Engineer: The target is archease, a bacterial protein, or possibly one domain of it. The site spans an acidic helical stretch and neighbouring strands and loops.

Target sequence: MKKYELIDHTADIGIKVRGKSVGELFENAAYAMFDLIADLNRVKKREVLGVEIEGEGMDELLADWLRELLYKFNGERHLLKDFKIEEIDQKSLKARVRGEKLDLSRHSLKMEIKAVTYYGLEIKRTSEGWQAQVIFDV

Starting minibinder, 67 residues: DEIVKTYYRRLYLLYKDPHRALRRLDRAAEENGSEGAEETRRRIVADFKRQLRALDEAYEAALRAAQ

This is the structural model for those sequences.
């Protein structure tokens, strides 16, 4: 008879984010994700990238918003610090994001985020605006 | 590097697909009853986990082959 068993548990990091509007919520979620990745005080706004996403509801849009931005960093080395939602509704968003290419001589990385998960993803309206929970695979 | 870009693009899609499928399954269960929904959920999650392991193994193999 075993005295205990280990639980299979993935190391994950979660954020809880708020915004007065859904656009601000998305902007704050993106900022939080990149603030986990790097010291954003050392990142300059040298380039602007456009982002357009279509989806099936706010929760999918939020996840895909963060996934697209994460891919821009992990796959294309864009280290982003400024996020502006220009248009957003239940079906789509348009945004502009600003930052620069990763430069290890100037930038200080804090942690690696592998993916934005579907686990525990939640977005809801509150009396003071909007709230969301996102869990990352690290 | 093209190996790294390919990996993260596939990883992005791998997480997106089951999310949409699970959301649609939950909506159908609420509207039409939950019979069979738990079995379908387990199958979706199991397929995802299998694909994630395969993707990670292929990535590690590709990195080794490129050395």

Analyst: All structures and outcomes here are predicted; none comes from measurement. Changes are always in the binder, and the residues they touch are the target's. Each trial is compared with the parent, the best design so far.

Engineer: Binder Arg23, in the first helix, forms a salt bridge with target Asp59. Does Arg23Ala improve or worsen predicted binding?

Analyst: Neither; it looks neutral, so the parent stays. Ala23 has no stable partner, and binder Lys5 leaves Gly75. Binder His19 gains a hydrogen bond to Arg67, perhaps compensating.

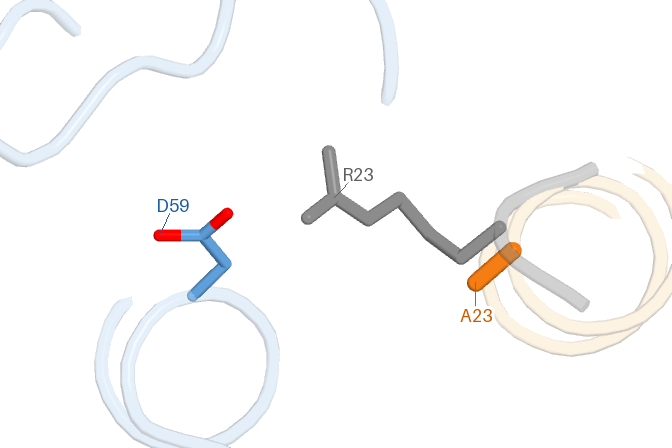
Arg23Ala beside target Asp59, with the old side chain gray, the new orange and target residues blue. The close-ups each come from a single predicted structure, whose polar contacts are dashed; the description keeps to bonds found in a majority of the models.

Engineer: Tyr7 grazes Lys114, Tyr15 hydrogen-bonds to Asp137, His19 touches Glu60 and Tyr118, and Arg24 pairs with Glu56. Is predicted binding better or worse after Tyr7Thr, Tyr15Leu, His19Tyr and Arg24Met?

Analyst: Far worse, with no reliable pose. Losing polar partnerships may contribute, but no change is isolated.

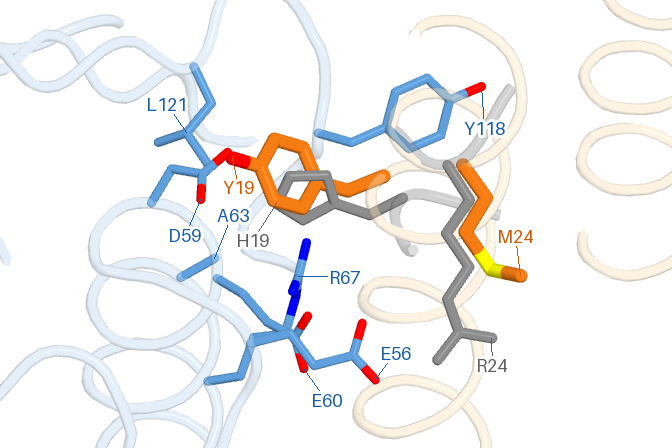
Arg24Met and His19Tyr overlaid on the parent's pose, near target Glu56, Glu60 and Tyr118.

Engineer: Tyr12 rests against Arg67 and Lys16 pairs with Asp64, while Glu2 and Glu31 lack stable partners. Are Glu2Leu, Tyr12Val, Lys16Arg and Glu31Arg bad news?

Analyst: No, the prediction is good news, and this becomes the parent. Val12 and Arg16 keep those neighbours, without the salt bridge. Binder Arg20 and Arg24 leave Glu56, and Arg20 now bridges Glu60 and Asp64. That may suit the acidic helix, though no single change earns the credit.

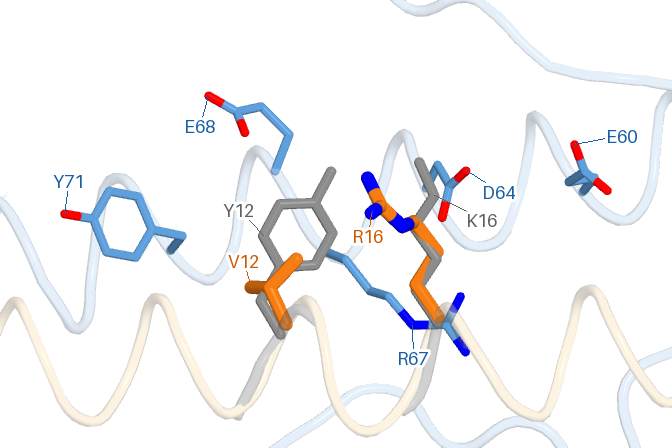
Lys16Arg and Tyr12Val near target Asp64 and Arg67.

Engineer: Lys5 touches Gly75, Arg16 touches Asp64, Arg23 holds Asp59 and the Glu56 backbone, and second-helix Leu52 brushes Lys114. Do Lys5Leu, Arg16Ile, Arg23Ala and Leu52Ser improve or worsen predicted binding?

Analyst: They worsen it greatly, leaving the placement uncertain. Removing positive charges probably suits this acidic surface poorly.

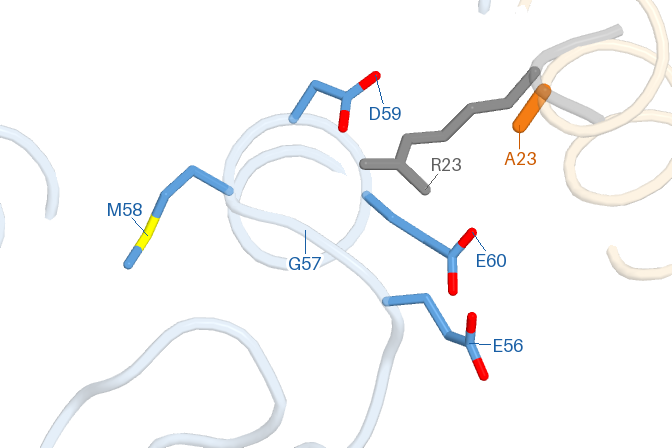
Arg23Ala overlaid on the parent's pose, near target Glu56 and Asp59.

Engineer: Pro18 lies against Tyr118. Would the binder fare better or worse after Pro18Val?

Analyst: Better, as modelled, and Val18 is carried forward. It still touches Tyr118, so contacts don't explain the gain. Valine restores the backbone NH that proline lacks, possibly steadying the helix.

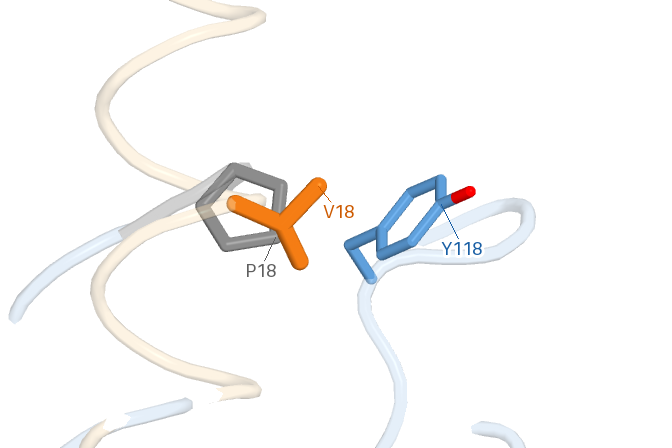
Pro18Val beside target Tyr118.

Engineer: Arg20 bridges Glu60 and Asp64. Is Arg20His bad news for predicted binding?

Analyst: Yes, very bad, and no dependable pose emerges. Histidine is shorter and mostly uncharged, so it probably cannot span those carboxylates.

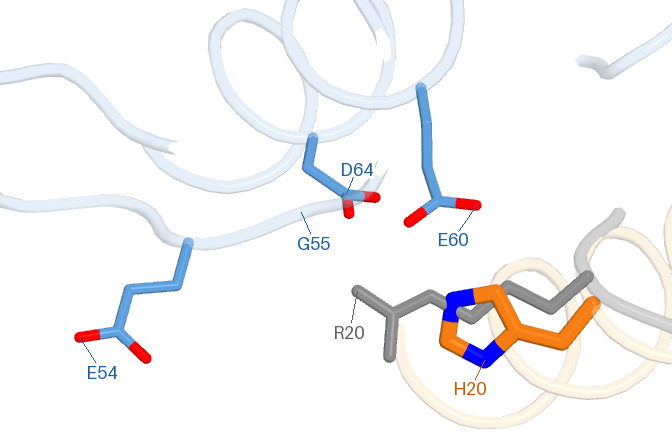
Arg20His overlaid on the parent's pose, near target Glu60 and Asp64.

Engineer: Val12 touches Arg67, Tyr15 meets Ala115, Thr117 and Asp137, Val18 touches Tyr118, and second-helix Asp56 pairs with Lys114. Do Val12Thr, Tyr15Arg, Val18Ala and Asp56Ala help or hurt?

Analyst: They hurt predicted binding badly, and the complex is unresolved. Lost aromatic packing and a lost salt bridge could both contribute.

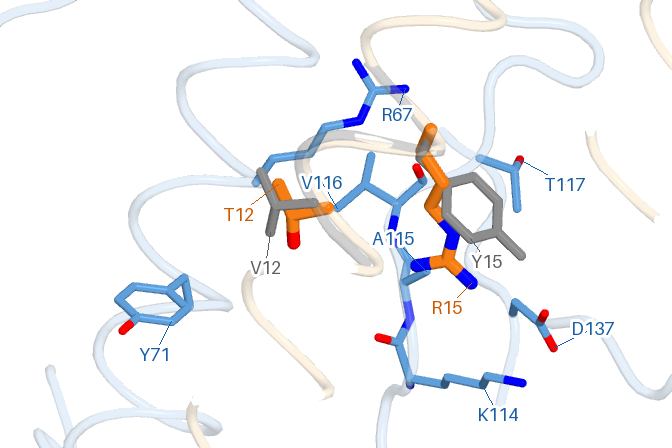
Tyr15Arg and Val12Thr overlaid on the parent's pose, near target Arg67, Ala115 and Asp137.

Engineer: Ala29 has no lasting target contact. Is predicted binding better or worse after Ala29Val?

Analyst: Neither, it should be similar, and the parent stays. Valine finds no partner either, suggesting this position lies outside the interface.

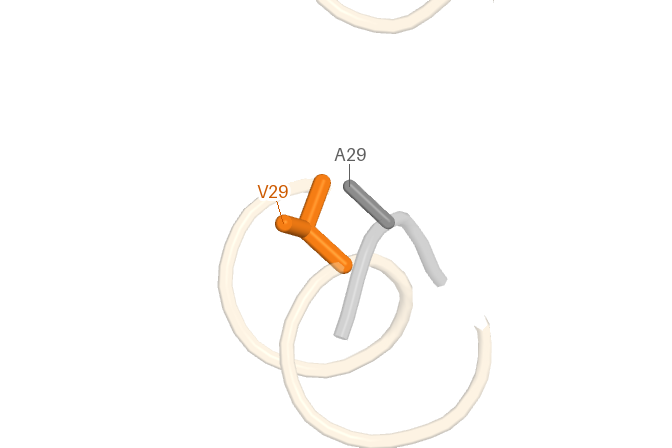
Ala29Val, with no target residue close enough to draw.

Engineer: Lys5 now lies against Glu76. Is Lys5Val bad news?

Analyst: Yes, predicted binding falls sharply, with no trustworthy pose. Valine lacks lysine's reach and charge, which likely suit that acidic neighbour.

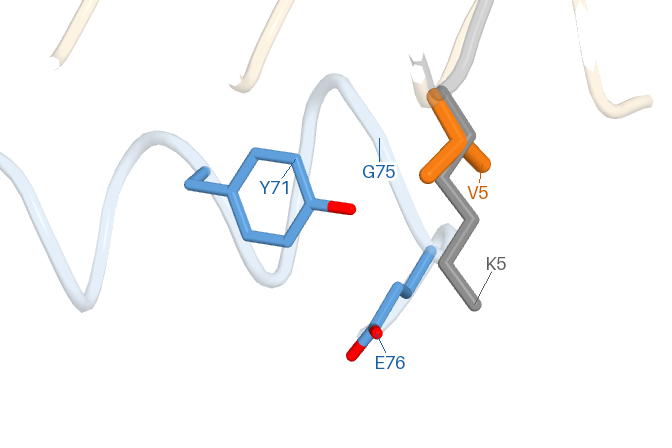
Lys5Val overlaid on the parent's pose, near target Gly75 and Glu76.

Engineer: Val12 touches Arg67, Arg16 touches Asp64, Arg31 has no partner, and Leu52 skims Lys114. Do Val12Tyr, Arg16Lys, Arg31Glu and Leu52Met improve or worsen predicted binding?

Analyst: Neither; it looks neutral, and the parent stands. Tyr12 adds Tyr71 packing and a hydrogen bond to Glu68, and Leu11 reaches Ala115. Lys16 pairs with Asp64, which Arg20 releases, and Arg24 regains Glu56. Glu31 and Met52 lack partners. Extra contacts apparently need not bring a gain.

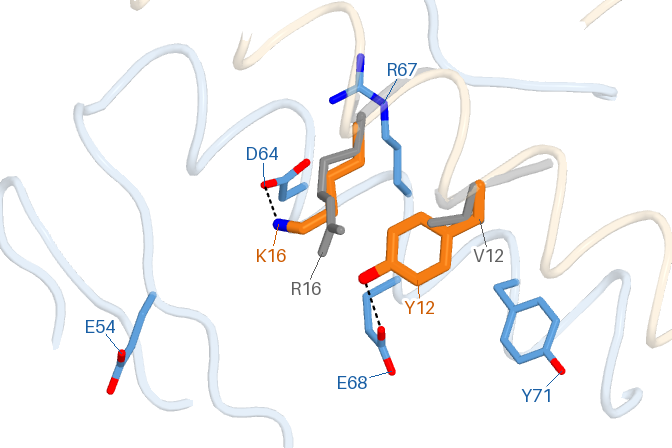
Val12Tyr and Arg16Lys near target Asp64, Arg67, Glu68 and Tyr71.

Engineer: With Lys5 against Glu76, would the binder do better or worse after Lys5Gln?

Analyst: Much worse, by prediction. The pose shifts, and Gln5 touches Gly75 instead. Glutamine is long and polar but neutral, which suggests the charge matters.

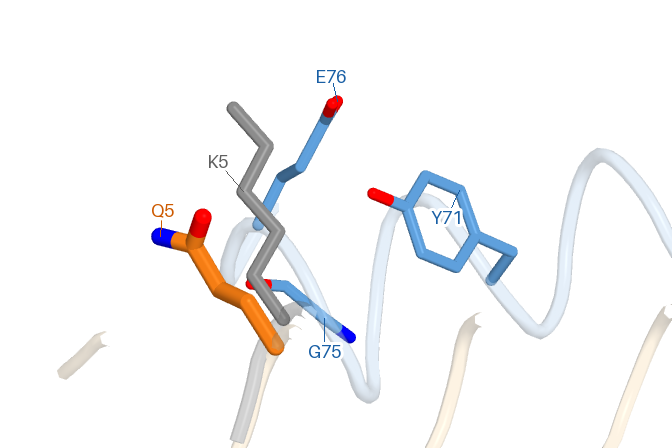
Lys5Gln near target Tyr71, Gly75 and Glu76.

Engineer: Is Lys5Trp, at that same Glu76 contact, bad news?

Analyst: Yes, a large predicted loss, with no convincing placement. Aromatic bulk seems no substitute for a flexible, positive side chain.

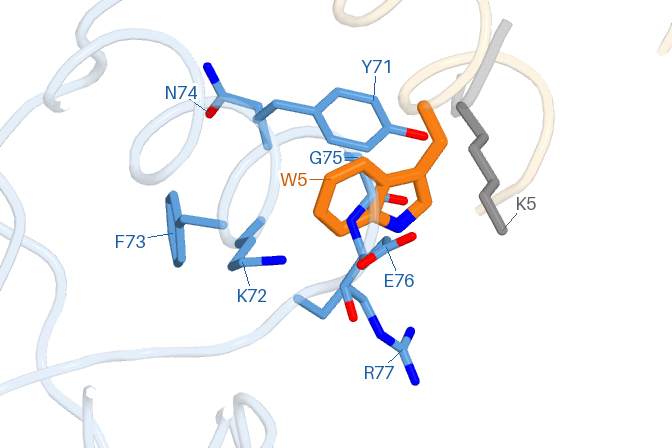
Lys5Trp overlaid on the parent's pose, near target Tyr71, Gly75 and Glu76.

Engineer: Lys5 touches Glu76, Arg9 touches Tyr71, Leu11 touches Lys114, and Arg20 bridges Glu60 and Asp64. Do Lys5Glu, Arg9Gln, Leu11Met and Arg20Lys improve or worsen predicted binding?

Analyst: They worsen it severely, and the pose is uncertain. Glu5 may repel Glu76, and lysine lacks arginine's broad, forked tip, but these effects cannot be separated.

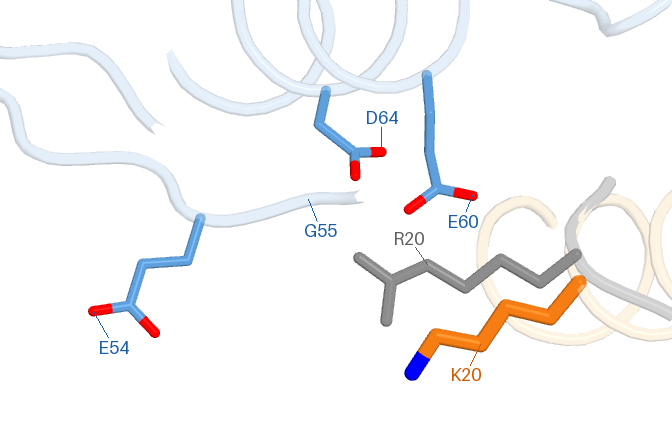
Arg20Lys overlaid on the parent's pose, near target Glu60 and Asp64.

Engineer: Tyr8 lies against Tyr71 and Asn74 and hydrogen-bonds to Glu112, as Tyr15 does to Asp137. Lys5 meets Glu76, and Leu11 meets Lys114. Is the outlook better or worse after Lys5Gln, Tyr8His, Leu11Ile and Tyr15Phe?

Analyst: Far worse, with no reliable predicted complex. Both tyrosine hydroxyls disappear, but Lys5Gln is already damaging alone, so their importance stays unclear.

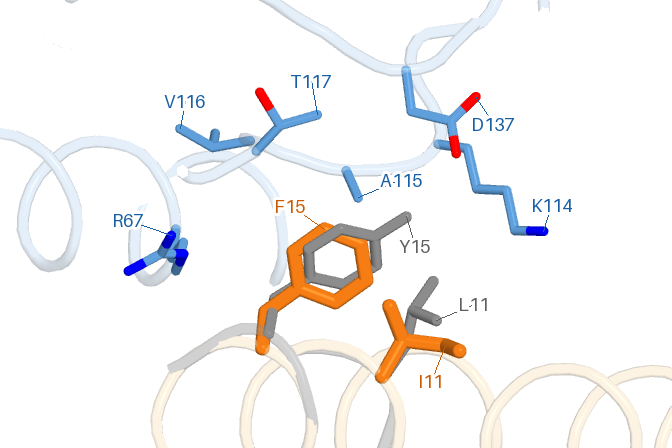
Tyr15Phe and Leu11Ile overlaid on the parent's pose, near target Lys114 and Asp137.

Engineer: Tyr8 hydrogen-bonds to Glu112, Leu11 touches Lys114, Arg16 touches Asp64, and Arg23 pairs with Asp59 and Glu60. Are Tyr8Ala, Leu11Met, Arg16Lys and Arg23Asp bad news?

Analyst: Yes, very bad for predicted binding, and no clear pose remains. Plausibly, Asp23 repels the target's acids while Ala8 gives up ring packing.

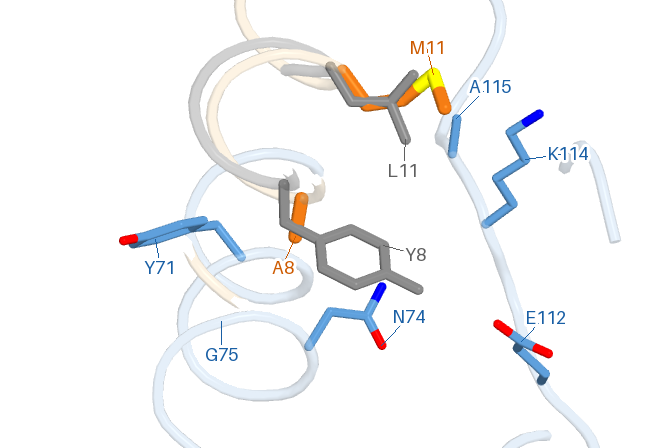
Tyr8Ala and Leu11Met overlaid on the parent's pose, near target Tyr71, Glu112 and Lys114.

Engineer: Val18 and Leu22 touch Tyr118, Arg23 holds Asp59 and Glu60, and Asp56 pairs with Lys114. Do Val18Ala, Leu22Phe, Arg23Ala and Asp56Pro help or hurt?

Analyst: They hurt predicted binding greatly. Ala18 and Phe22 still touch Tyr118, but Ala23 only grazes Glu60 and Pro56 has no partner. Binder Arg27 gains a salt bridge to Glu60. The lost bridges, or proline distorting the second helix, may outweigh that.

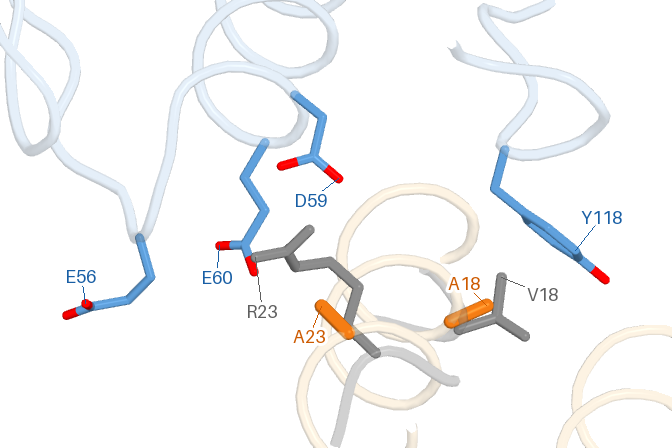
Arg23Ala and Val18Ala near target Asp59, Glu60 and Tyr118.

Engineer: Given Arg20's bridges to Glu60 and Asp64, is predicted binding better or worse after Arg20Gln?

Analyst: Much worse, without a credible pose. As with histidine, hydrogen-bonding ability apparently cannot replace arginine's charge and reach.

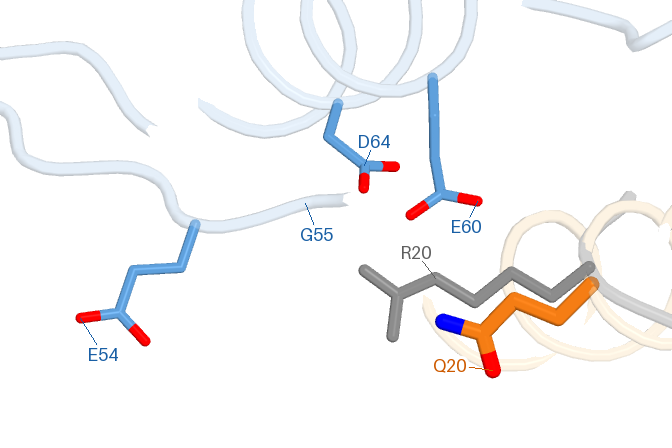
Arg20Gln overlaid on the parent's pose, near target Glu60 and Asp64.

Engineer: Arg9 touches Tyr71, Val18 touches Tyr118, His19 hydrogen-bonds to Arg67, and Asp56 pairs with Lys114. Are Arg9Leu, Val18Tyr, His19Leu and Asp56His bad news?

Analyst: Yes, predicted binding drops steeply, and the placement is unresolved. Crowding at Tyr118 and lost polar contacts are both possible causes.

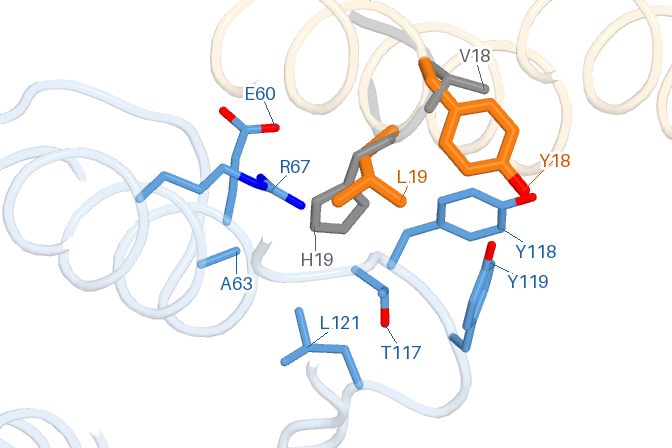
His19Leu and Val18Tyr overlaid on the parent's pose, near target Arg67 and Tyr118.

Engineer: Which design is best overall?

Analyst: The one carrying Glu2Leu, Tyr12Val, Lys16Arg, Pro18Val and Glu31Arg. It is predicted to be far better than the start, with a confidently modelled interface.

Its sequence: DLIVKTYYRRLVLLYRDVHRALRRLDRAAERNGSEGAEETRRRIVADFKRQLRALDEAYEAALRAAQ

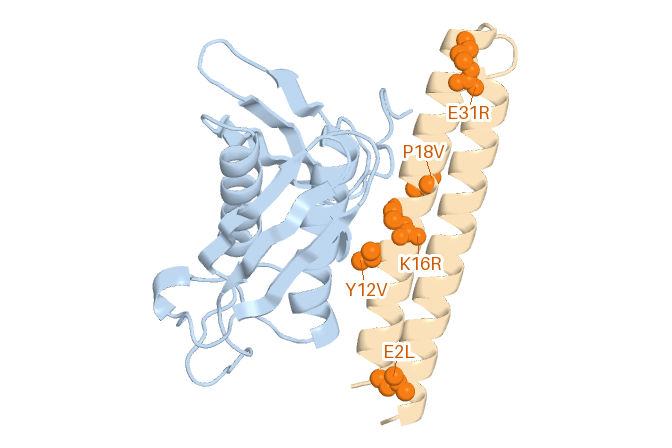
The final complex, target pale blue and binder pale orange, with side chains that differ from the start as orange spheres.

Engineer: What does this target want from a binder?

Analyst: The predictions favor long, positive side chains facing its acids, most clearly binder Lys5 beside Glu76 and Arg20 bridging Glu60 and Asp64. They also favor valine over proline at binder position 18, against target Tyr118, which binder His19, Leu22 and Phe48 also touch.

The best model keeps Tyr8 and Tyr15 for ring packing and hydrogen bonds, and Asp56 opposite target Lys114, though these vary only alongside other changes. Binder positions 12, 16, 29 and 31 look more tolerant, and Arg23 appears dispensable in the starting design. The predictions argue against removing the charge at position 5 or 20 and, less directly, against placing acids opposite the target's acids or proline within the second helix.